# Nanobody design against a ribbon-helix-helix protein

The nanobody covers a surface made of a β-strand bearing arginines, a helix with acidic and small hydrophobic side chains, and a loop leading into the next helix. This surface belongs to a ribbon-helix-helix domain-containing protein from Alphaproteobacteria. All structures and binding outcomes here are computed predictions, not measurements.

Target sequence: MGVAELIKRSVTLRGHRTSVALEAAFWAALDEWAVRRGVPVAQLILDADLKRGSQGLASTLRVELLAAARRGELSPHKP

Starting nanobody: QVQLVESGGGSVQAGGSLRLSCAASGKLPSDTRMGWFRQAPGKEREGVAALFVSSGVTYYADSVKGRFTVSLDNAKNTVYLQMNSLKPEDTALYYCAAGEDGYGFIGRVSGYAYWGQGTQVTVSA

Folding the sequences together gives this model.
């Protein structure tokens, strides 16, 4: 059992329901990113959906979250 | 469908503490978020604190950061707002709300479909 458990969440993207499955850590990162940017989680998912091309949506989100973390956009930072 | 019932409101002197509770009827799906909003007389309803049920990630308005803590007890389907170091400016009718993850920003009224009746918090100088 080397694979972390996937958690499914449903979002409405431009009028239709879509289901996204991510590991708990990635859901926490996505929710944190939405809070920090002051935007809906669905907006972040839609942005990824629009840019993914042939790549899967979950894979695109994970890559985007990794990039955001490397830019310091996700790490909590105490003053 | 989710029905929300707030409790724990009351009167307290400045510097005091109160703990609000919001019991949710029915099952909270993992794609739910819950939040606390408040409305003082003559003012717009504003977001205070909220969380994503699945991840536990929280949001706080700047005016309450460091003083208020939102939390969830999944076993009881209950969301709490611990309010410390209360100020007269915190006086308001406090509402519990629930909505879908991702629908609107977590701190905005427009993202929430289910609302409680409200509980009054009054802070005297």
């Amino acid at each position: 059992m080397g694979v972390a458990e996937l958690i499914k969440r449903s979002v409405t993207l431009r009028g239709h329901r879509t289901s996204v499955a991510l590991e708990a850590a990635f859901w926490a990162a996505l929710d944190e990113w939405a809070v920090r940017r002051g935007v809906p989680v669905a907006q972040l998912i839609l942005d990824a959906d629009l840019k993914r091309g042939s790549q899967g949506l979950a894979s695109t989100l994970r890559v985007e979250l990794l990039a955001a973390a490397r830019r310091g956009e996700l790490s909590p930072h105490k003053p | 469908q989710v029905q929300l019932v707030e409790s724990g409101g009351g009167s307290v002197q400045a510097g005091g503490s109160l703990r609000l509770s919001c019991a949710a009827s029915g099952k909270l799906p993992s794609d739910t978020r819950m939040g606390w909003f408040r409305q003082a007389p003559g003012k717009e309803r504003e977001g205070v604190a909220a969380l994503f049920v699945s991840s536990g990630v929280t949001y706080y308005a700047d005016s309450v950061k460091g003083r208020f803590t939102v939390s969830l007890d999944n076993a009881k389907n209950t969301v709490y707002l611990q309010m410390n170091s209360l100020k007269p400016e915190d006086t308001a009718l406090y509402y519990c709300a629930a909505g879908e993850d991702g629908y609107g920003f977590i701190g905005r009224v427009s993202g929430y479909a289910y609302w409680g009746q409200g509980t009054q918090v009054t802070v005297s100088a």

Numbering runs sequentially along each chain and follows no antibody scheme. At the start, the binder's CDR2 lies on the helix, and Phe105 of CDR3 covers the helix end and loop. Binder Glu100 and Asp101 form salt bridges with target Arg17 and Arg9, respectively. Each step mutates the running best, which is replaced only when a variant scores above it.

## CDR2 and the helix face

Step 1, S55M+T58L, scores far below the starting design. Binder Ser55 rests on target Ala28 and hydrogen-bonds to target Asp31, while binder Thr58 only grazes target Val35. Methionine removes the hydroxyl and adds bulk, a plausible cost, but the variant cannot be placed reliably and neither mutation is isolated.

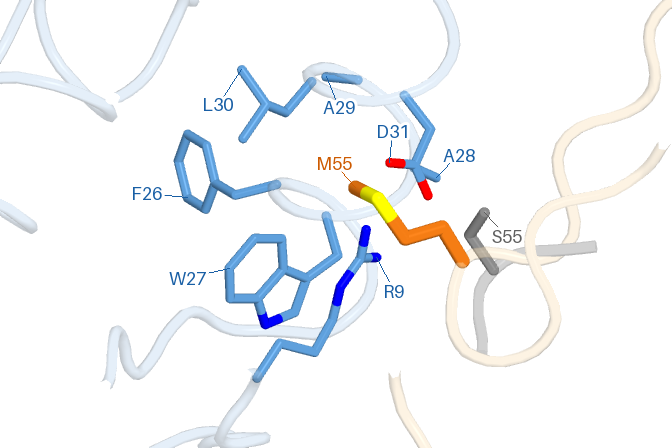
S55M overlaid on the earlier pose near target Trp27, Ala28 and Asp31, with the old side chain gray, the new one orange and target residues blue. In every panel, a dashed line is a polar contact in that particular model; some don't hold up in repeat predictions, and the text doesn't count them.

Step 2 makes F52Y+S55P and lands far below the start. Binder Phe52 lies against target Asp31 and Val41. Tyrosine adds a polar group there, while proline removes Ser55's hydroxyl and constrains the CDR2 backbone. Either could disturb the fit, though the new pose is too uncertain to tell.

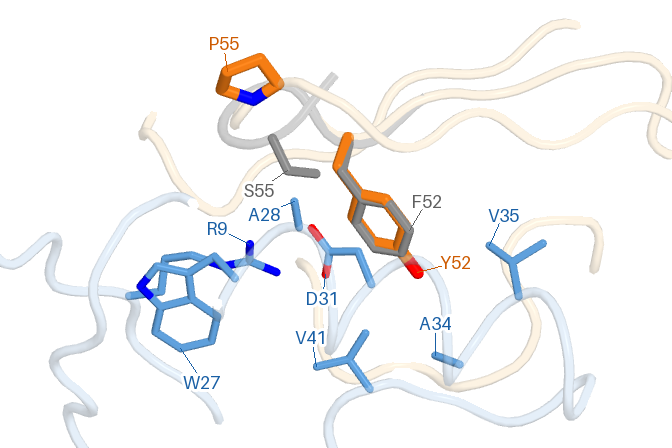
F52Y+S55P overlaid on the earlier pose, with target Ala28, Asp31 and Val41.

With Y59D+E100W, step 3 scores far below the start. The binder gives up both the ring that covers target Val35 and the charge that pairs with target Arg17. No dependable pose emerges to show what the replacements do.

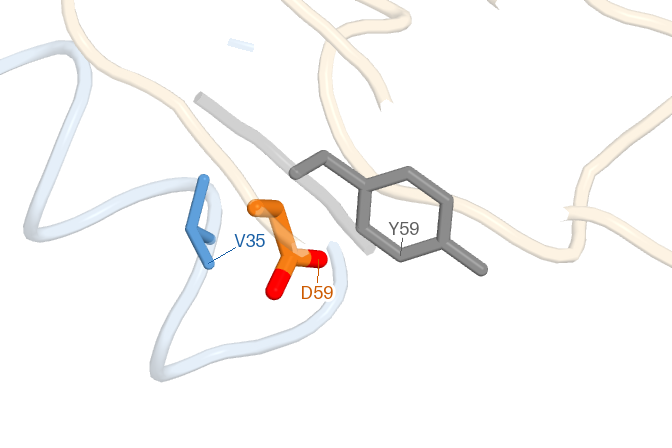
Y59D beside target Val35.

## CDR3 between strand and helix

Step 4, G102L+Y103N, scores above the start and becomes the running best. Binder Gly102 only brushes the target, and Tyr103 has no consistent partner. Leu102 now fits against target Arg9, Val11 and Val41, with backbone-to-backbone hydrogen bonds to Val41 and Ala42. Binder Asn103 touches target Ala42 and bonds to the backbone of Thr12.

Binder Phe105 trades target Val35 for Pro40, and binder Asp101 loses its salt bridge. The added packing and hydrogen bonds probably outweigh that loss, with credit going to the pair of mutations.

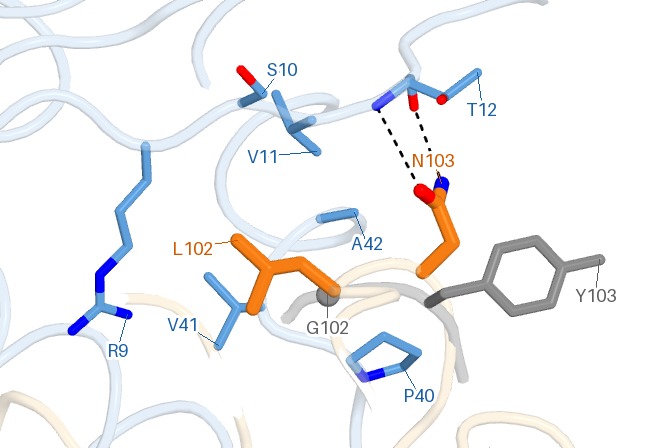
G102L+Y103N among target Arg9, Val11, Thr12, Val41 and Ala42.

In step 5, L102G+N103R scores below the running best. Glycine gives up the leucine's packing and backbone bonds. Binder Arg103 loses the bond to target Thr12 and brings a positive charge near target Arg17. Salt bridges appear from binder Asp31, Glu100 and Asp101, but apparently do not compensate.

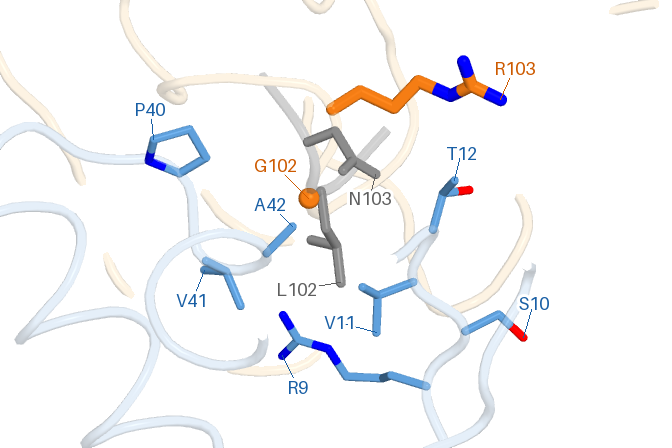
L102G+N103R with target Arg9, Val11, Thr12 and Ala42.

## CDR2 around target Asp31

F52M+S55I puts step 6 far below the running best. Binder Met52 keeps Phe52's contact with target Asp31 but meets Arg9 in place of Val41. Binder Ile55 leans on target Trp27, without the serine's Ala28 contact or Asp31 hydrogen bond. These shifts suggest a poorer seat on the helix.

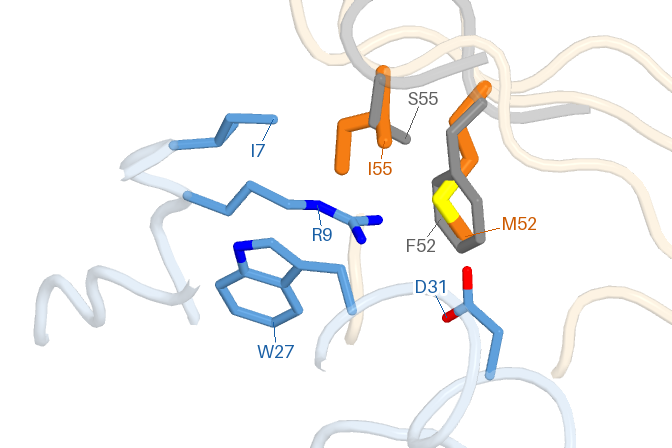
F52M+S55I with the old binder overlaid on the new pose, near target Arg9, Trp27 and Asp31.

Step 7, F52Y+Y59D, scores far below the running best. Binder residue 52 still meets target Asp31 and Val41, and residue 59 still meets Val35, but both mutations put more polar groups by hydrophobic surface, which may be costly. Binder Asn103 also loses its hold on target Thr12 and Ala42.

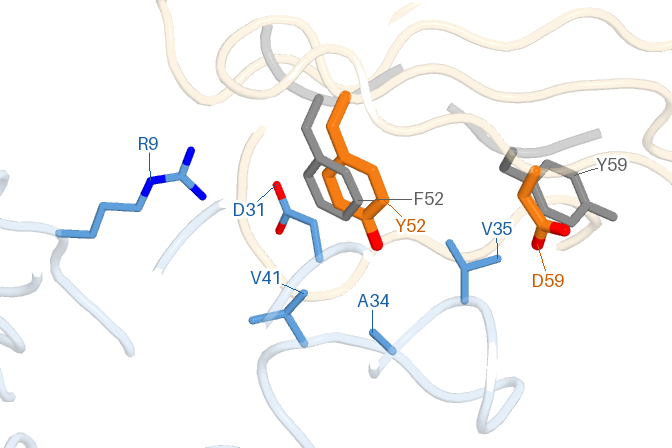
F52Y+Y59D against target Asp31, Val35 and Val41.

## The strand and the binder loops around it

Step 8 introduces D31T+S54N and scores about level with the running best, so it is not kept. Binder Asp31 rests on target Arg9 and binder Ser54 skims it, whereas neither replacement holds a contact. Those peripheral touches seem to contribute little.

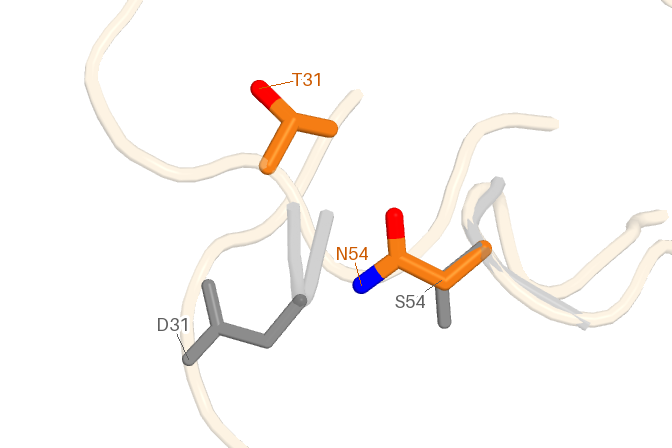
D31T+S54N, with the old binder overlaid on the new pose.

L102Y, in step 9, roughly ties with the running best, and leucine stays. Tyrosine covers the same target residues, Arg9, Val11 and Val41, keeping the backbone bond to Ala42 but not the one to Val41. Binder Phe105 regains target Val35. The site appears to have room for a ring.

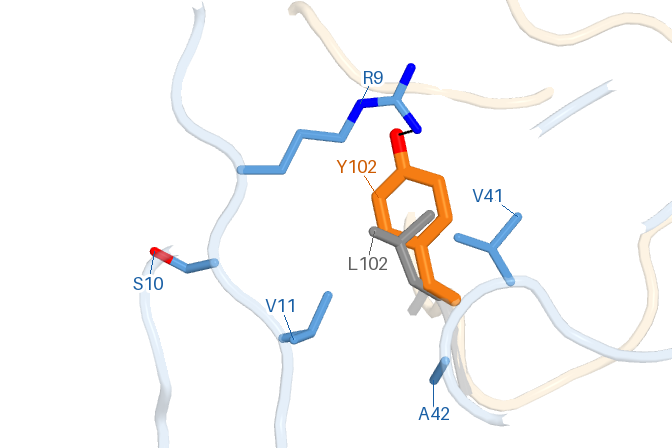
L102Y beside target Arg9, Val11, Val41 and Ala42.

Step 10, R33M, scores above the running best and is carried forward. Neither arginine nor methionine at this CDR1 position contacts the target consistently. The gain belongs to this mutation, but the contacts do not explain it.

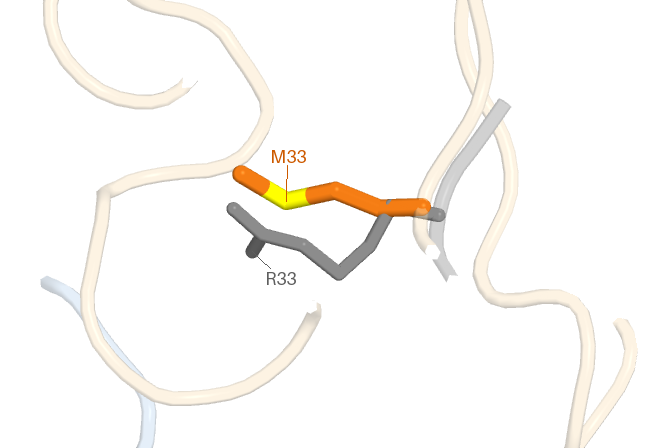
R33M, with no target residue near enough to draw.

Step 11 combines L102F+N103I and falls far below the new running best. In that design, binder Leu102 also reaches target Trp27. Phenylalanine loses this contact and the backbone bond to target Val41. Binder Ile103 cannot make asparagine's side-chain bond to target Thr12 and merely grazes Pro40. Since tyrosine is tolerated at 102, losing Asn103 is a plausible cause, though it is not tested alone.

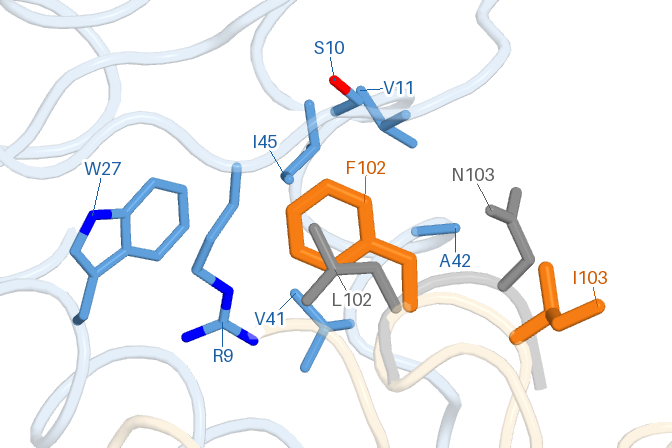
L102F+N103I with target Arg9, Val11, Trp27 and Val41.

With P29S, step 12 scores about the same as the running best and is set aside. Neither residue at this CDR1 position engages the target. Nearby, however, binder Ser30 gains hydrogen bonds to target Arg9 and the Lys8 backbone, and binder Asp31 bonds to the target's Ser10 backbone. Removing proline may free the loop to approach the strand. Meanwhile, binder Leu102 stops packing against target Val41.

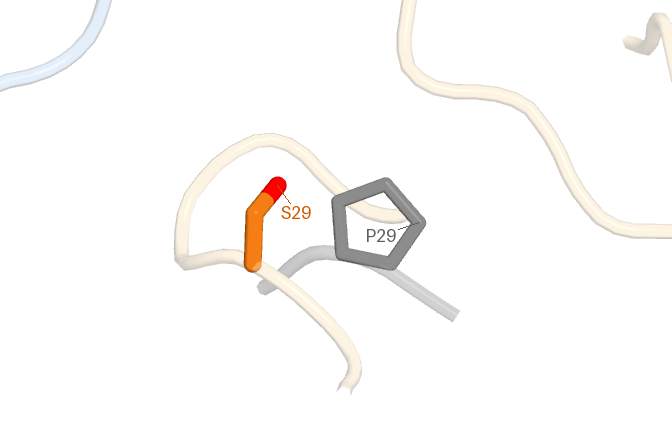
P29S, with no target residue in drawing range.

## The hydrophobic surface at target Val41 and Val35

Step 13, F52I+L102F, scores below the running best. Binder Ile52 keeps target Asp31 but no longer reaches Val41. Binder Phe102 retains the backbone bonds but loses target Val11 and Trp27. Reduced hydrophobic packing probably outweighs the new polar links from binder Asp31 and Ser54 to target Arg9.

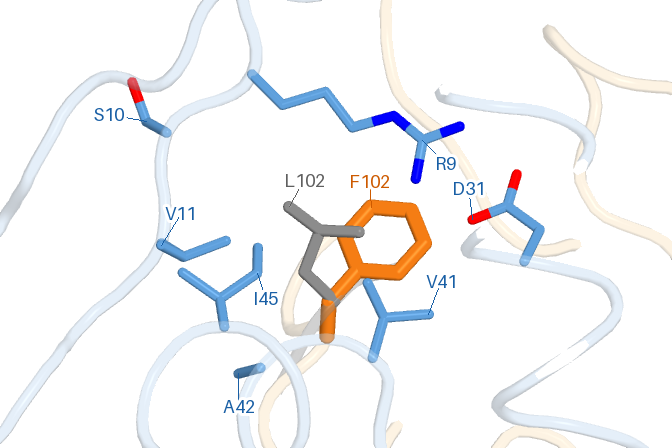
L102F near target Arg9, Val11, Val41 and Ala42.

Step 14 applies L102G+N103R, now with binder Met33 present, and scores far below the running best. Glycine keeps the backbone bonds to target Val41 and Ala42 but has no side chain to pack. Arginine only skims target Thr12 and Pro40, without asparagine's hydrogen bond. Backbone pairing seems insufficient, even with gains elsewhere such as a salt bridge from binder Asp101 to target Arg17.

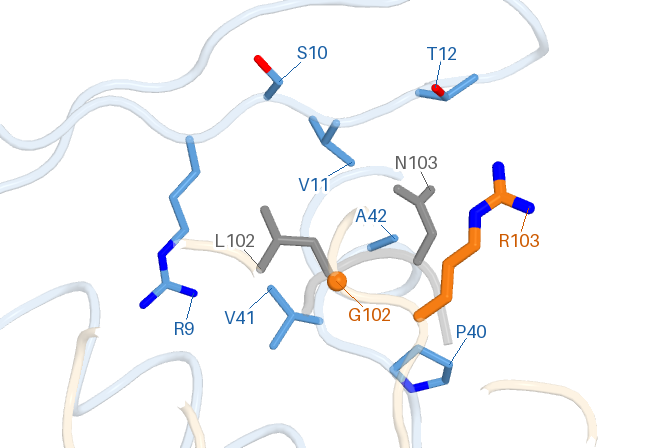
L102G+N103R beside target Thr12, Pro40, Val41 and Ala42.

Y59G leaves step 15 below the running best. Without its ring, binder residue 59 hardly reaches target Val35. Binder Val57 also loses target Ala28, and binder Asn103 loses its bond to target Thr12, suggesting that the tyrosine helps steady the wider interface.

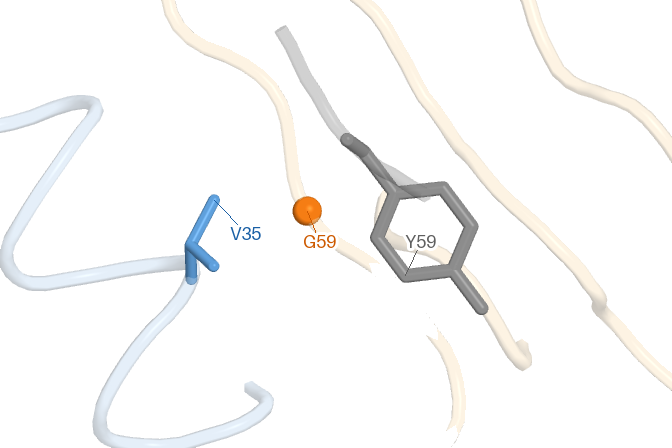
Y59G next to target Val35.

## CDR1 along the strand

Step 16, P29S+D31N, scores above the running best and replaces it. Binder residue 29 stays out of contact. Binder Asp31 has no steady partner in the preceding best, whereas Asn31 lies against target Arg9 and hydrogen-bonds to the Ser10 backbone. As in step 12, binder Ser30 bonds to target Lys8 and Arg9, and binder Leu102 loses its packing on target Val41.

Because P29S alone scores level, D31N appears to make the difference, at least alongside Ser29. A neutral amide, able to donate and accept hydrogen bonds, may suit the strand edge better than a carboxylate.

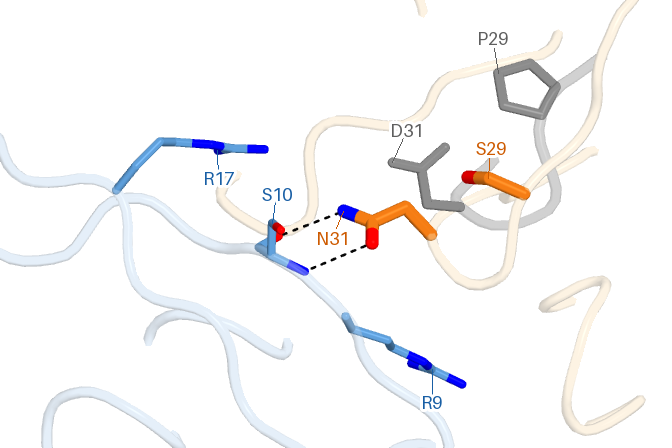
P29S+D31N with target Arg9, Ser10 and Arg17.

## The helix and its adjoining loop

In step 17, F52N scores far below the running best. A small polar amide replaces the ring that spans target Asp31 and Val41, and the binder has no trustworthy placement. This single mutation shows that binder Phe52 matters to the prediction, probably through its broad hydrophobic surface.

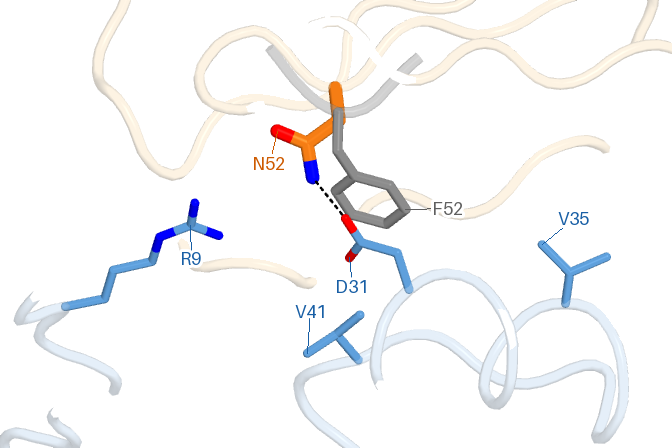
F52N near target Asp31, Val35 and Val41.

Step 18, T58G+G104S, comes in far below the running best. Binder Thr58 and Gly104 only brush target Val35 and Pro40, respectively, and the variant's pose is uncertain, so contacts offer little explanation. Adding one glycine and removing another may alter the shape of the binding loops.

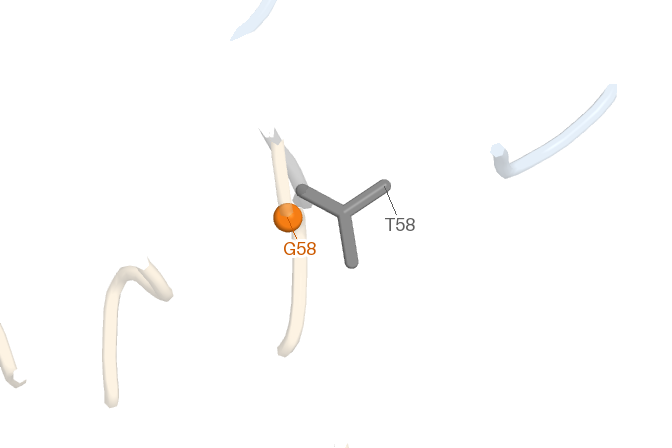
T58G, with no target residue close enough to show.

## The whole interface

The overall best is the step 16 design, which carries P29S+D31N+R33M+G102L+Y103N. It scores far above the start, and its interface is predicted with confidence.

Final nanobody: QVQLVESGGGSVQAGGSLRLSCAASGKLSSNTMMGWFRQAPGKEREGVAALFVSSGVTYYADSVKGRFTVSLDNAKNTVYLQMNSLKPEDTALYYCAAGEDLNGFIGRVSGYAYWGQGTQVTVSA

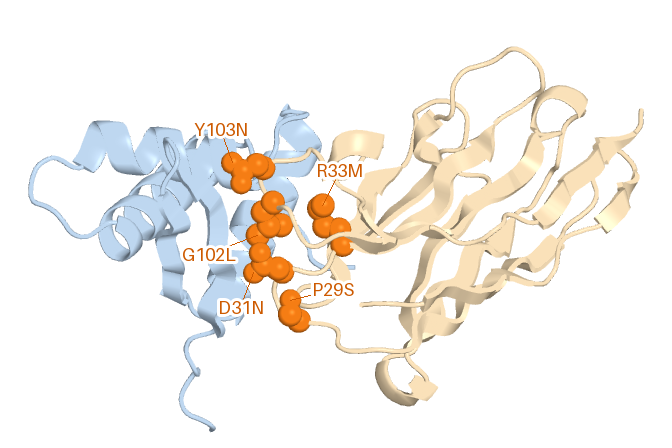
The final complex, with the target pale blue, the binder pale orange and side chains that differ from the start as orange spheres.

On the helix, the predictions favor the original CDR2: Phe52 against target Asp31 and Val41, a small hydrogen-bonding Ser55, a compact hydrophobic Val57, and Tyr59 over target Val35. Binder Phe105 covers the adjoining target loop from Gly38 to Pro40.

Toward the strand, they favor a sizeable, largely hydrophobic side chain at binder position 102, leucine or tyrosine, against target Arg9 and Val11. Neutral amides at binder positions 103 and 31, together with Ser30, supply hydrogen bonds to the target's backbone. Methionine is preferred to arginine at binder position 33, despite making no steady contact.

The predictions argue against replacing the binder's CDR2 aromatics with smaller or polar residues, and against combinations that remove Ser55, Thr58 or Asn103 or return position 102 to glycine. Extra salt bridges to the target's arginines do not rescue the variants that lose packing and hydrogen bonds.